# Editing a nanobody against a Streptomyces protein

The target was an effector-associated domain 2-containing protein from Streptomyces, possibly a single domain of it, and the binder was a 118-residue nanobody.

Target sequence: MQTLVDELTLLDCVKDRGQRFEFVNAVAFGLDVELTYPDSTPRIDMMHLVRKVIHRPGGPEALIYAVRAVSGKDDAERIAAEAGIRTDGERPGPWPAPVFAEGVAQ

Starting nanobody: QVQLVESGGGLVQAGGSLRLSCAASGSNFKVPIMGWYRQAPGKQRDFLAVIFDSGRTNYADSVKGRFTISRDNAKNTAYLQMNSLKVEDTAVYYCAALVYRGSLKIYWGQGTQVTVSS

Computed backbone of the complex, before any changes:
């Protein structure tokens, strides 16, 4: 829990307020749960998010998939490894597979 | 409250094209993310494409290059252009939208049938 919050808080996409909301949106889209968003500091927002999702089915995977979608493959693989979250070859339930692919702005 | 209405489905021959639309109706909300999924009978619901209100998109590998997602933020409407359709694309297609109205919640449409005949 603490390591995951620390790693998420250091991401550039979490430090930037606009991109942080986009990251939270990506997590929320991957889960069948209603989420509130404090819109406070990066650390408070990540603690709130992780506490809300980490113990739900697919929650840890949804966090990593959102990192990949917004911050890229390298950050997602690093954080998954450090947090002990397996995402290789398994698709979470309703979470979109393309969150594993490169995010592409149009 | 918030309703998603899909349209544009139907019967098409293999190699053909269809354009699906999904409108999020209601007032006093934002729609940060819209996406398309499909489900064939007896199969799990499959992700196809997603688009953020920033314009960021992601696609399933199985449809990359054939399907294009787009949106009109003013209308809260997403579109899925489906080209080079194959019989394997036959399914019920669902729109999903992440809606922000004090909190974030996903809404699903009721689905539209797409049937691709050989």
């Amino acid at each position: 829990m603490q390591t995951l919050v620390d790693e998420l808080t250091l991401l550039d996409c979490v430090k930037d307020r606009g991109q942080r909301f986009e990251f939270v949106n990506a997590v929320a889209f991957g889960l069948d749960v209603e989420l509130t968003y404090p819109d406070s500091t990066p650390r408070i927002d990540m603690m709130h998010l992780v506490r809300k999702v980490i113990h739900r089915p697919g929650g840890p995977e949804a966090l990593i998939y959102a990192v990949r979608a917004v911050s890229g493959k390298d950050d997602a693989e690093r954080i998954a490894a450090e947090a002990g979250i397996r995402t290789d070859g398994e698709r979470p339930g309703p979470w979109p597979a393309p969150v594993f692919a490169e995010g592409v702005a149009q | 409250q918030v309703q998603l209405v899909e349209s544009g489905g139907g019967l098409v021959q293999a190699g053909g094209s269809l354009r699906l639309s999904c409108a999020a109706s209601g007032s006093n909300f934002k729609v940060p993310i819209m996406g398309w999924y499909r489900q064939a009978p007896g199969k799990q619901r499959d992700f196809l494409a997603v688009i953020f209100d920033s314009g960021r998109t992601n696609y399933a590998d199985s449809v990359k290059g054939r399907f294009t997602i787009s949106r009109d933020n003013a209308k809260n409407t997403a579109y899925l252009q489906m080209n080079s359709l194959k019989v394997e694309d036959t399914a019920v297609y669902y729109c999903a939208a992440l809606v922000y109205r004090g909190s974030l919640k996903i809404y699903w449409g009721q689905g539209t049938q797409v049937t691709v005949s050989s």

The site centred on a target helix bearing F21, E22, N25, A26, A28 and F29. Binder residues I33, Y37, V50, A96, L98 and I106 surrounded target F29. In the binder's CDR2 loop, F52, S54 and R56 met target E22, while CDR3 reached target E34, L35 and T36.

All structures and binding outcomes here were computed, not measured. Numbering is sequential along each chain and follows no antibody scheme. Each trial edited the reference, meaning the best binder so far, beginning with the starting nanobody.

## Trial 1: V99T

Binder V99, in CDR3, had no consistent contact with the target. For V99T, predicted binding was far lower, and the binder could not be placed reliably. Threonine is close to valine in shape, though more polar, and the contacts did not explain the loss.

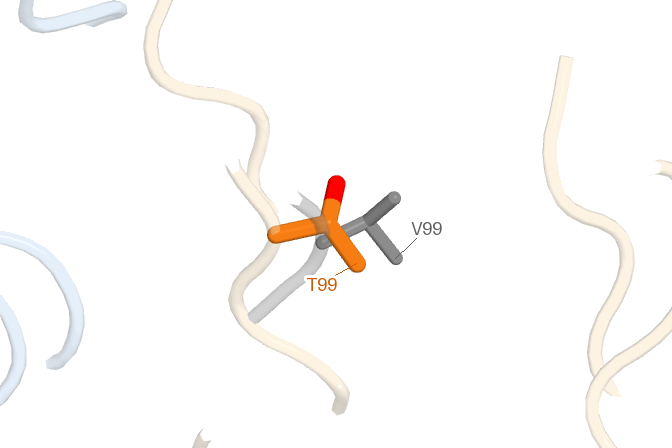
V99T overlaid on the reference pose, with the old side chain gray and the new one orange; target residues, blue in close-ups, are too distant to appear. The close-ups each come from a single predicted structure, whose polar contacts are dashed; the discussion ignores those that don't recur across predictions.

## Trial 2: P32L+D53N+I106T

Binder P32 in CDR1 rested against target N25, and binder I106 in CDR3 against target F29. D53 in CDR2 had no regular partner. With P32L+D53N+I106T, the binder was predicted to rank far below the reference. No dependable pose emerged. A hydroxyl beside the target's aromatic ring may have been costly, but the three edits could not be separated.

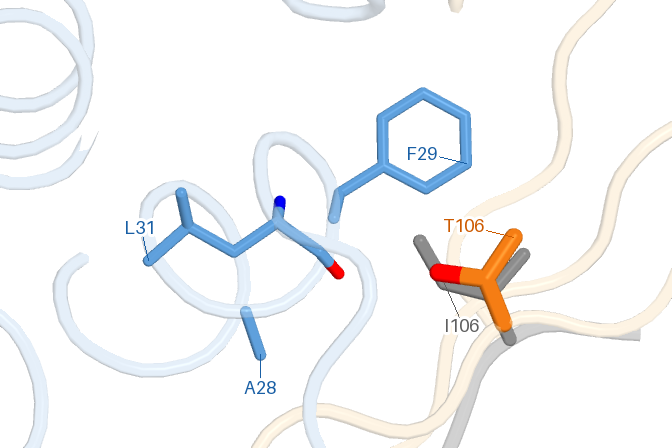
I106T overlaid on the reference pose, with target A28, F29 and L31.

## Trial 3: R56T

Binder R56, in CDR2, formed a salt bridge with target E22 and leaned on target V70. When R56T was introduced, the computed verdict was severe impairment. The binder's position became uncertain, plausibly because threonine has neither the reach nor the positive charge to pair with the glutamate.

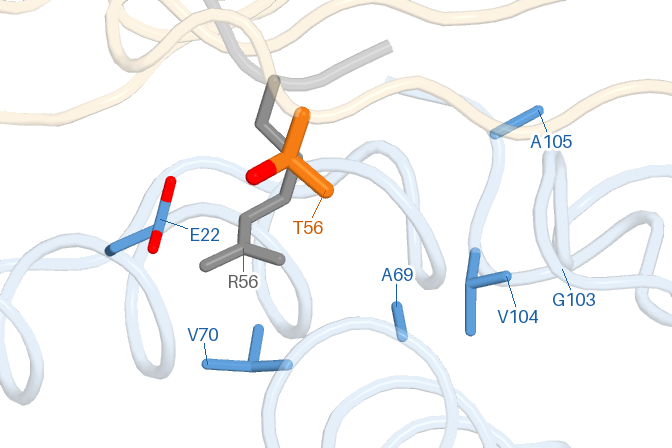
R56T with target residues including E22, A69 and V70.

## Trial 4: S54D

Binder S54, also in CDR2, hydrogen-bonded to target E22. Where S54D was made, predicted affinity fell sharply, and the model settled on no clear arrangement. Aspartate probably removed a hydrogen-bond donor while setting one negative charge against another.

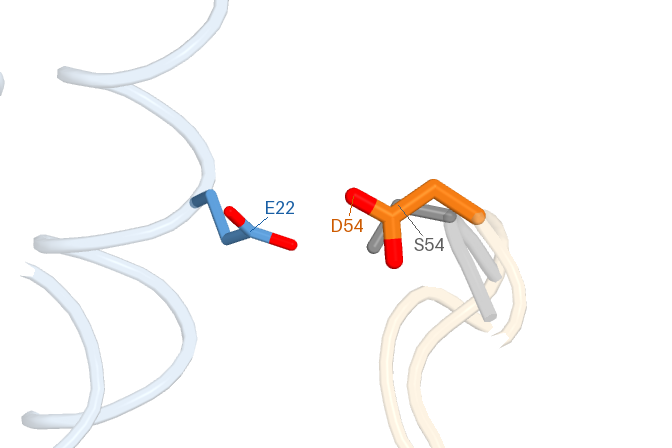
S54D overlaid on the reference pose, beside target E22.

## Trial 5: F52H

The ring of binder F52, in CDR2, lay against target E22 and A26. For F52H, modelled binding was much lower, with no trustworthy pose. Histidine is also aromatic, but its smaller, more polar ring may have covered this patch of helix poorly.

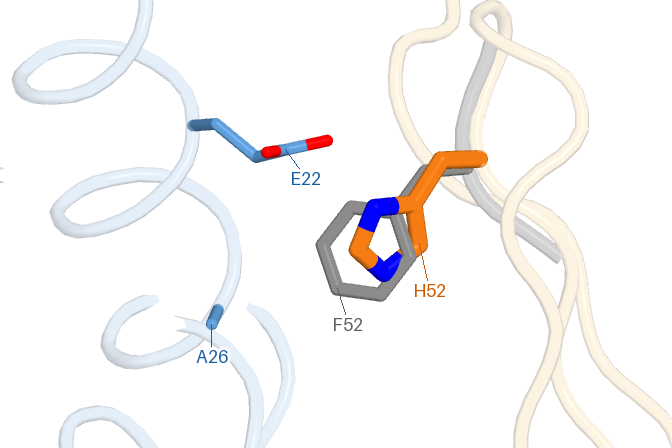
F52H overlaid on the reference pose, with target E22 and A26.

## Trial 6: I33P

Binder I33, in CDR1, touched target N25 and F29. With I33P, the predictions put the binder far below the reference and left its placement unresolved. Proline restricts the backbone and lacks an amide hydrogen, so it may have distorted the segment that faces the helix.

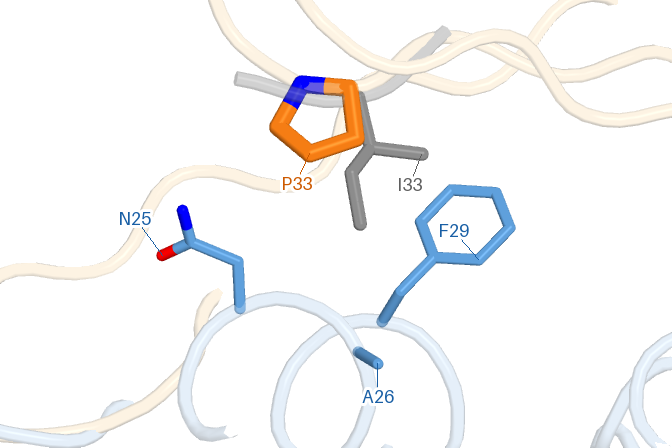
I33P overlaid on the reference pose, with target N25, A26 and F29.

## Trial 7: I106D

Binder I106 formed part of the nonpolar wall around target F29. When I106D was introduced, the predicted result was a large impairment. The complex could not be modelled with confidence. A carboxylate is costly to bury against a phenyl ring, and nearby target D32 may have added repulsion.

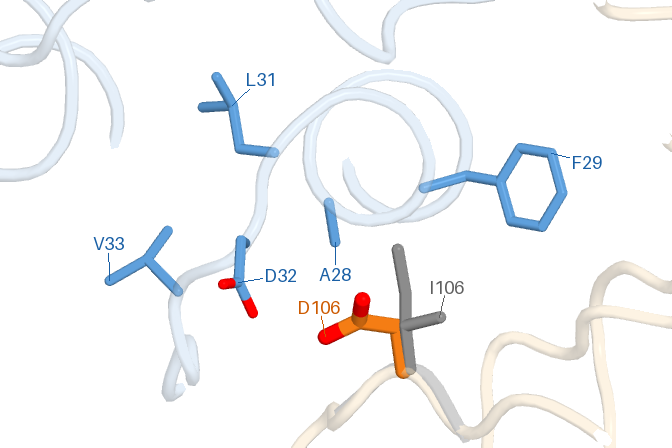
I106D overlaid on the reference pose, with target residues including A28, F29 and D32.

## Trial 8: K105Y

Binder K105, in CDR3, only grazed target E34. Where K105Y was made, computed affinity dropped steeply, and no reliable pose remained. So light a contact hardly explained the loss, although the lysine may have offered longer-range attraction to the glutamate.

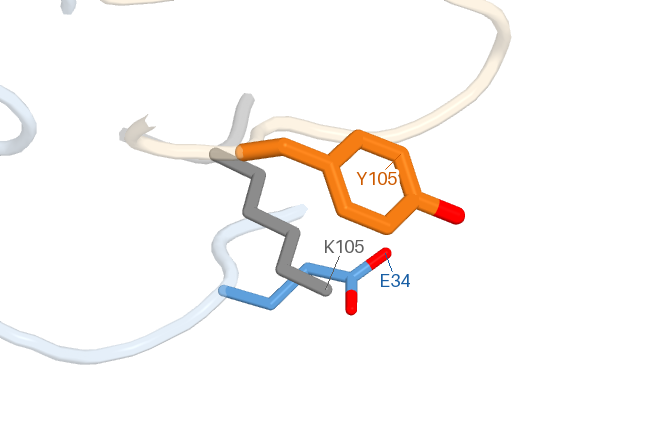
K105Y overlaid on the reference pose, near target E34.

## Trial 9: S103T

Binder S103, in CDR3, hydrogen-bonded to target E34 and lay against both it and target T36. For S103T, predicted binding was higher, and this variant replaced the starting nanobody as the reference.

Threonine kept those contacts and also touched target L35, while binder L104 lost contact with target N25. The likely benefit was an extra methyl group that added packing without sacrificing the hydroxyl.

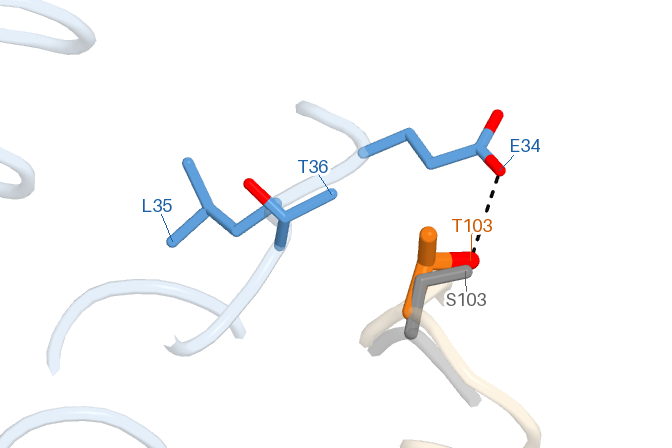
S103T with target E34, L35 and T36.

## Trial 10: G35F+Y100E+K105H

Binder G35 in CDR1 just brushed target F29. In CDR3, Y100 rested on target F21, and binder K105 now lay against target E34. With G35F+Y100E+K105H, the binder's expected rank was far below the reference. Its placement was uncertain. Crowding near target F29, lost aromatic packing and a diminished positive charge were all possible causes, and none was isolated.

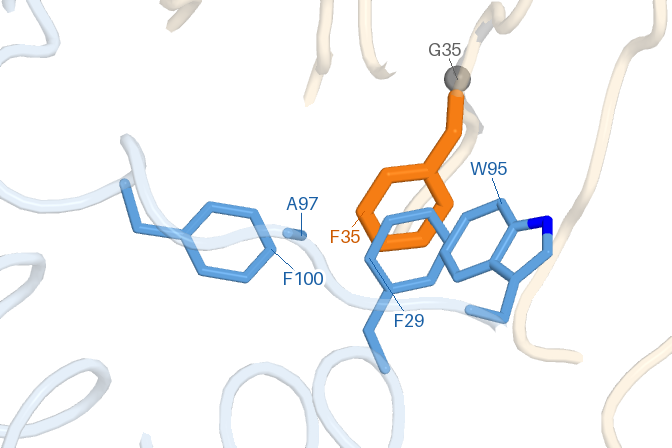
G35F overlaid on the reference pose, with target F29, W95, A97 and F100.

## Trial 11: G55Q+R56S+Y100F

Binder G55, in CDR2, had no lasting target contact. In this reference, binder R56 paired with target E22 and hydrogen-bonded to the backbone of target A69, while binder Y100 touched target F21. When G55Q+R56S+Y100F was introduced, the modelled verdict was heavy impairment, with no convincing pose. Losing the arginine was a plausible cause, though either companion edit could have contributed.

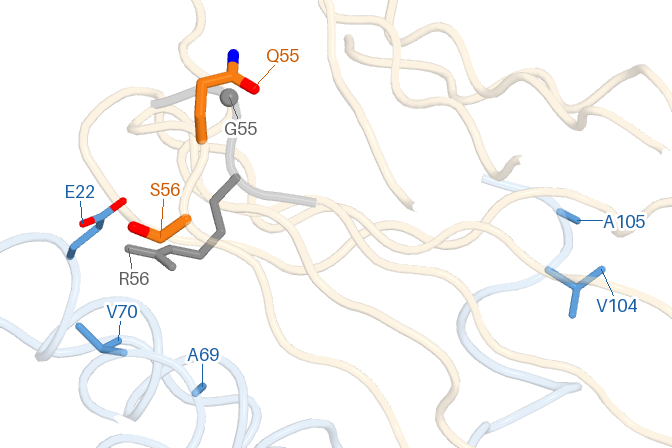
R56S and G55Q with target residues including E22, A69 and V70.

## Trial 12: R56S

This trial changed only binder R56, the partner of target E22 and A69. Where R56S was made, predicted affinity fell a long way.

Serine held no steady contact, and new packing of binder L104 against target V24 and N25 did not compensate. R56S was therefore sufficient for a large predicted loss. Together with R56T, it suggested that a short hydroxyl side chain could not replace arginine's length and charge.

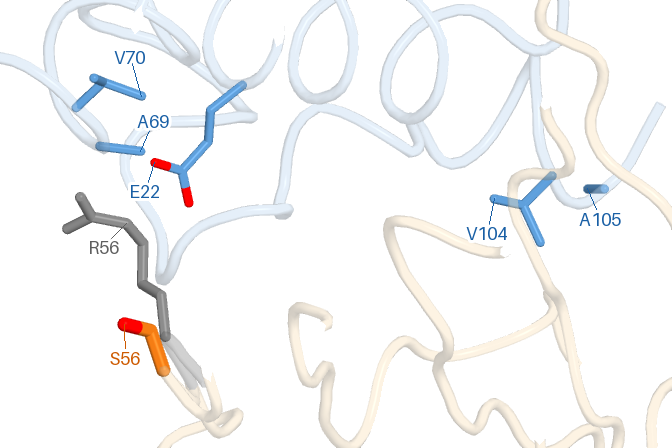
R56S with target residues including E22, A69 and V70.

## Trial 13: I33V

Binder I33 still sat against target N25 and F29. For I33V, computed binding was higher, and the edit joined S103T in the reference.

Valine touched the same residues, so the contacts did not account for the gain. Unlike proline, it preserves a normal backbone and isoleucine's beta branch, and its smaller size may have fitted the helix more comfortably.

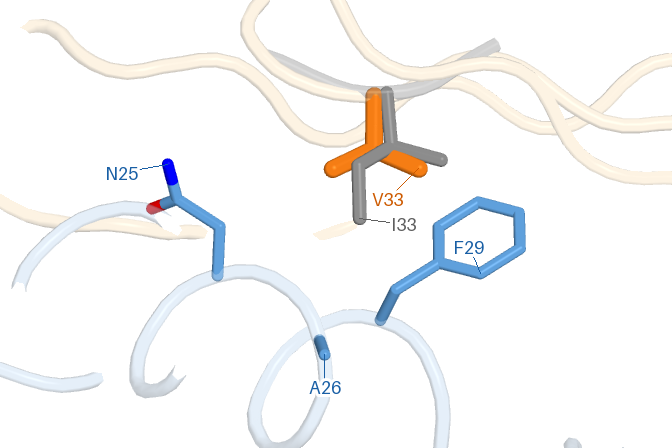
I33V with target N25, A26 and F29.

## Trial 14: P32E

Binder P32 now touched target F21 as well as N25. With P32E, the binder was predicted to rank alongside the reference, which was retained. Glutamate met the same partners and formed no salt bridge. Its methylene groups may simply have stood in for the proline ring.

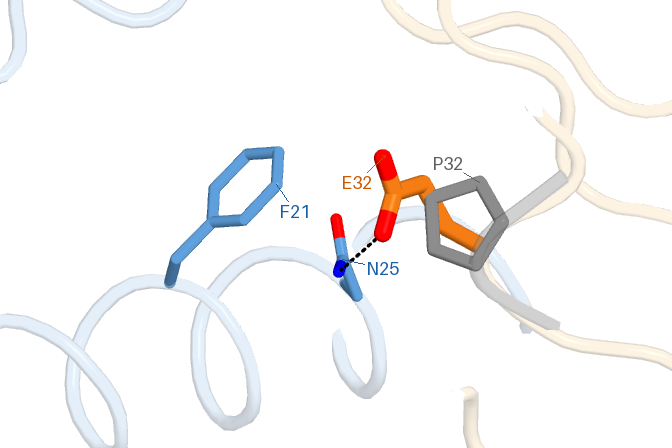
P32E with target F21 and N25.

## Trial 15: T57I

Binder T57, in CDR2, made no persistent contact with the target. When T57I was introduced, the computed verdict was essentially no change, and the edit was not kept. Isoleucine found no partner either, consistent with a position contributing little to the interface.

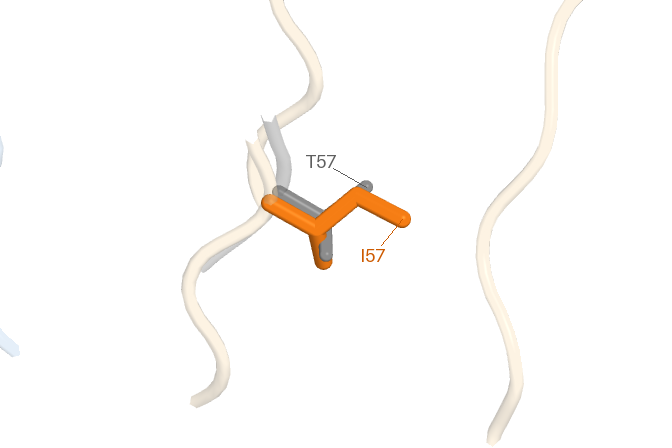
T57I, with no target residue near enough to be drawn.

## Trial 16: P32E+V99T+I106V

Binder P32 lay against target F21 and N25, binder V99 had no regular partner, and binder I106 touched target F29. Where P32E+V99T+I106V was made, predicted affinity climbed, and all three edits entered the reference.

Binder E32 kept the proline's partners, binder T99 still had none, and binder V106 touched target D32 as well as F29. The binder's framework residue W108 gained a hydrogen bond to target D32. Some packing was lost, between binder R56 and target E22 and between binder T103 and target E34 and L35.

The smaller, still nonpolar valine may have let target D32 approach, but I106V was never tested alone. P32E alone had made little difference, and V99T had been strongly unfavorable in the starting design. The gain could be assigned only to the combination.

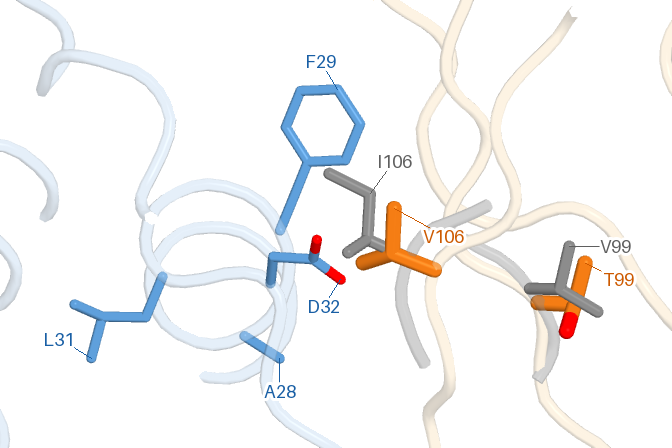
I106V and V99T with target A28, F29, L31 and D32.

## Trial 17: L104N

Binder L104, in CDR3, nestled against target F21 and A28, and its backbone hydrogen-bonded to that of target L35. For L104N, modelled binding was far lower.

Asparagine hydrogen-bonded to the target L35 backbone but lost the leucine's packing. Binder E32 and V33 also parted from target N25, and binder T103 lost its bond to target E34. A new hydrogen bond from binder R56 to the target V70 backbone and a salt bridge between binder D61 and target R68 did not compensate. The leucine probably served as a hydrophobic anchor for the surrounding contacts.

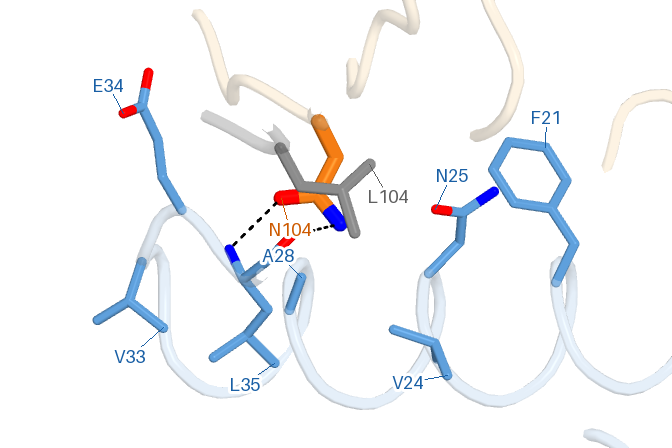
L104N with target residues including F21, N25, A28 and L35.

## Trial 18: F52L+T103P+V106G

Binder F52 touched target E22, A26 and W95, binder T103 hydrogen-bonded to target E34, and binder V106 met target F29 and D32. With F52L+T103P+V106G, the binder's predicted rank was far below the reference, and no secure pose was found. The edits removed an aromatic ring, a hydroxyl and a nonpolar side chain together, and any of these losses could have mattered.

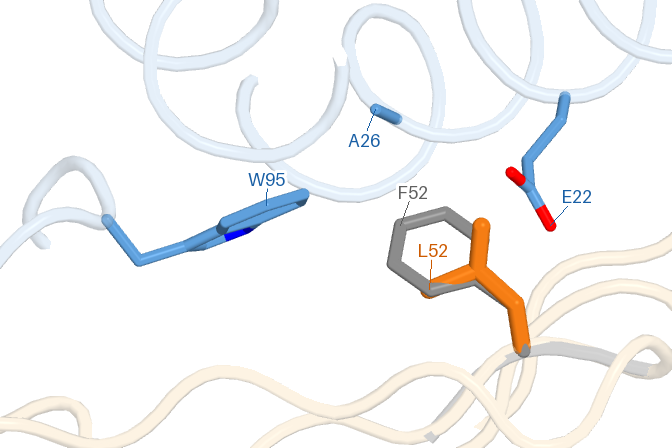
F52L overlaid on the reference pose, with target E22, A26 and W95.

## The resulting design

The best design came from trial 16 and carried P32E+I33V+V99T+S103T+I106V. It was predicted to bind far better than the starting nanobody, and its interface was modelled with confidence.

Final nanobody: QVQLVESGGGLVQAGGSLRLSCAASGSNFKVEVMGWYRQAPGKQRDFLAVIFDSGRTNYADSVKGRFTISRDNAKNTAYLQMNSLKVEDTAVYYCAALTYRGTLKVYWGQGTQVTVSS

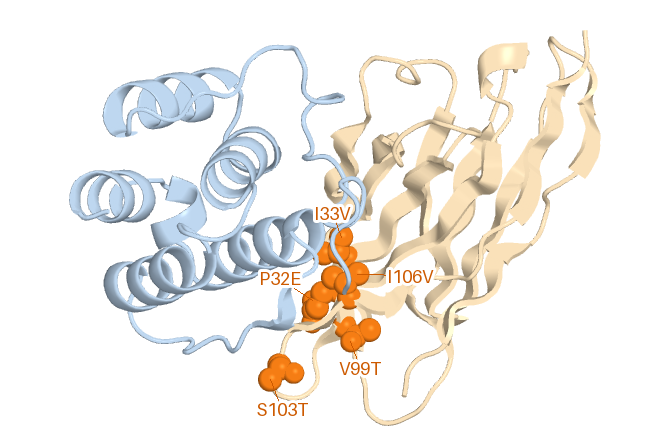
The final complex, with the target pale blue, the binder pale orange and the side chains that differ from the start as orange spheres.

## What the target wants from a binder

The predictions favored a largely nonpolar enclosure for target F29, built from binder V33, Y37, V50, A96, L98 and V106. Valine suited binder position 33 and, as part of a combination, position 106. Binder L104 supplied hydrophobic packing against target F21 and A28, while threonine at binder position 103 offered a hydroxyl to target E34. In the final model, binder F47 and N58 also met target W95, and binder R45 and W108 met target F100, though no trial tested these positions.

Around target E22, the predictions favored three binder side chains: phenylalanine at 52, a small hydrogen-bond donor at 54 and a long, positive arginine at 56.

They disfavored aspartate at binder position 54 or 106, short polar residues at 56 or 104, histidine at 52, proline at 33 and tyrosine at 105. Threonine at 99 was acceptable only alongside other edits. Overall, predicted binding improved mostly through small changes of shape that preserved the chemistry of existing contacts.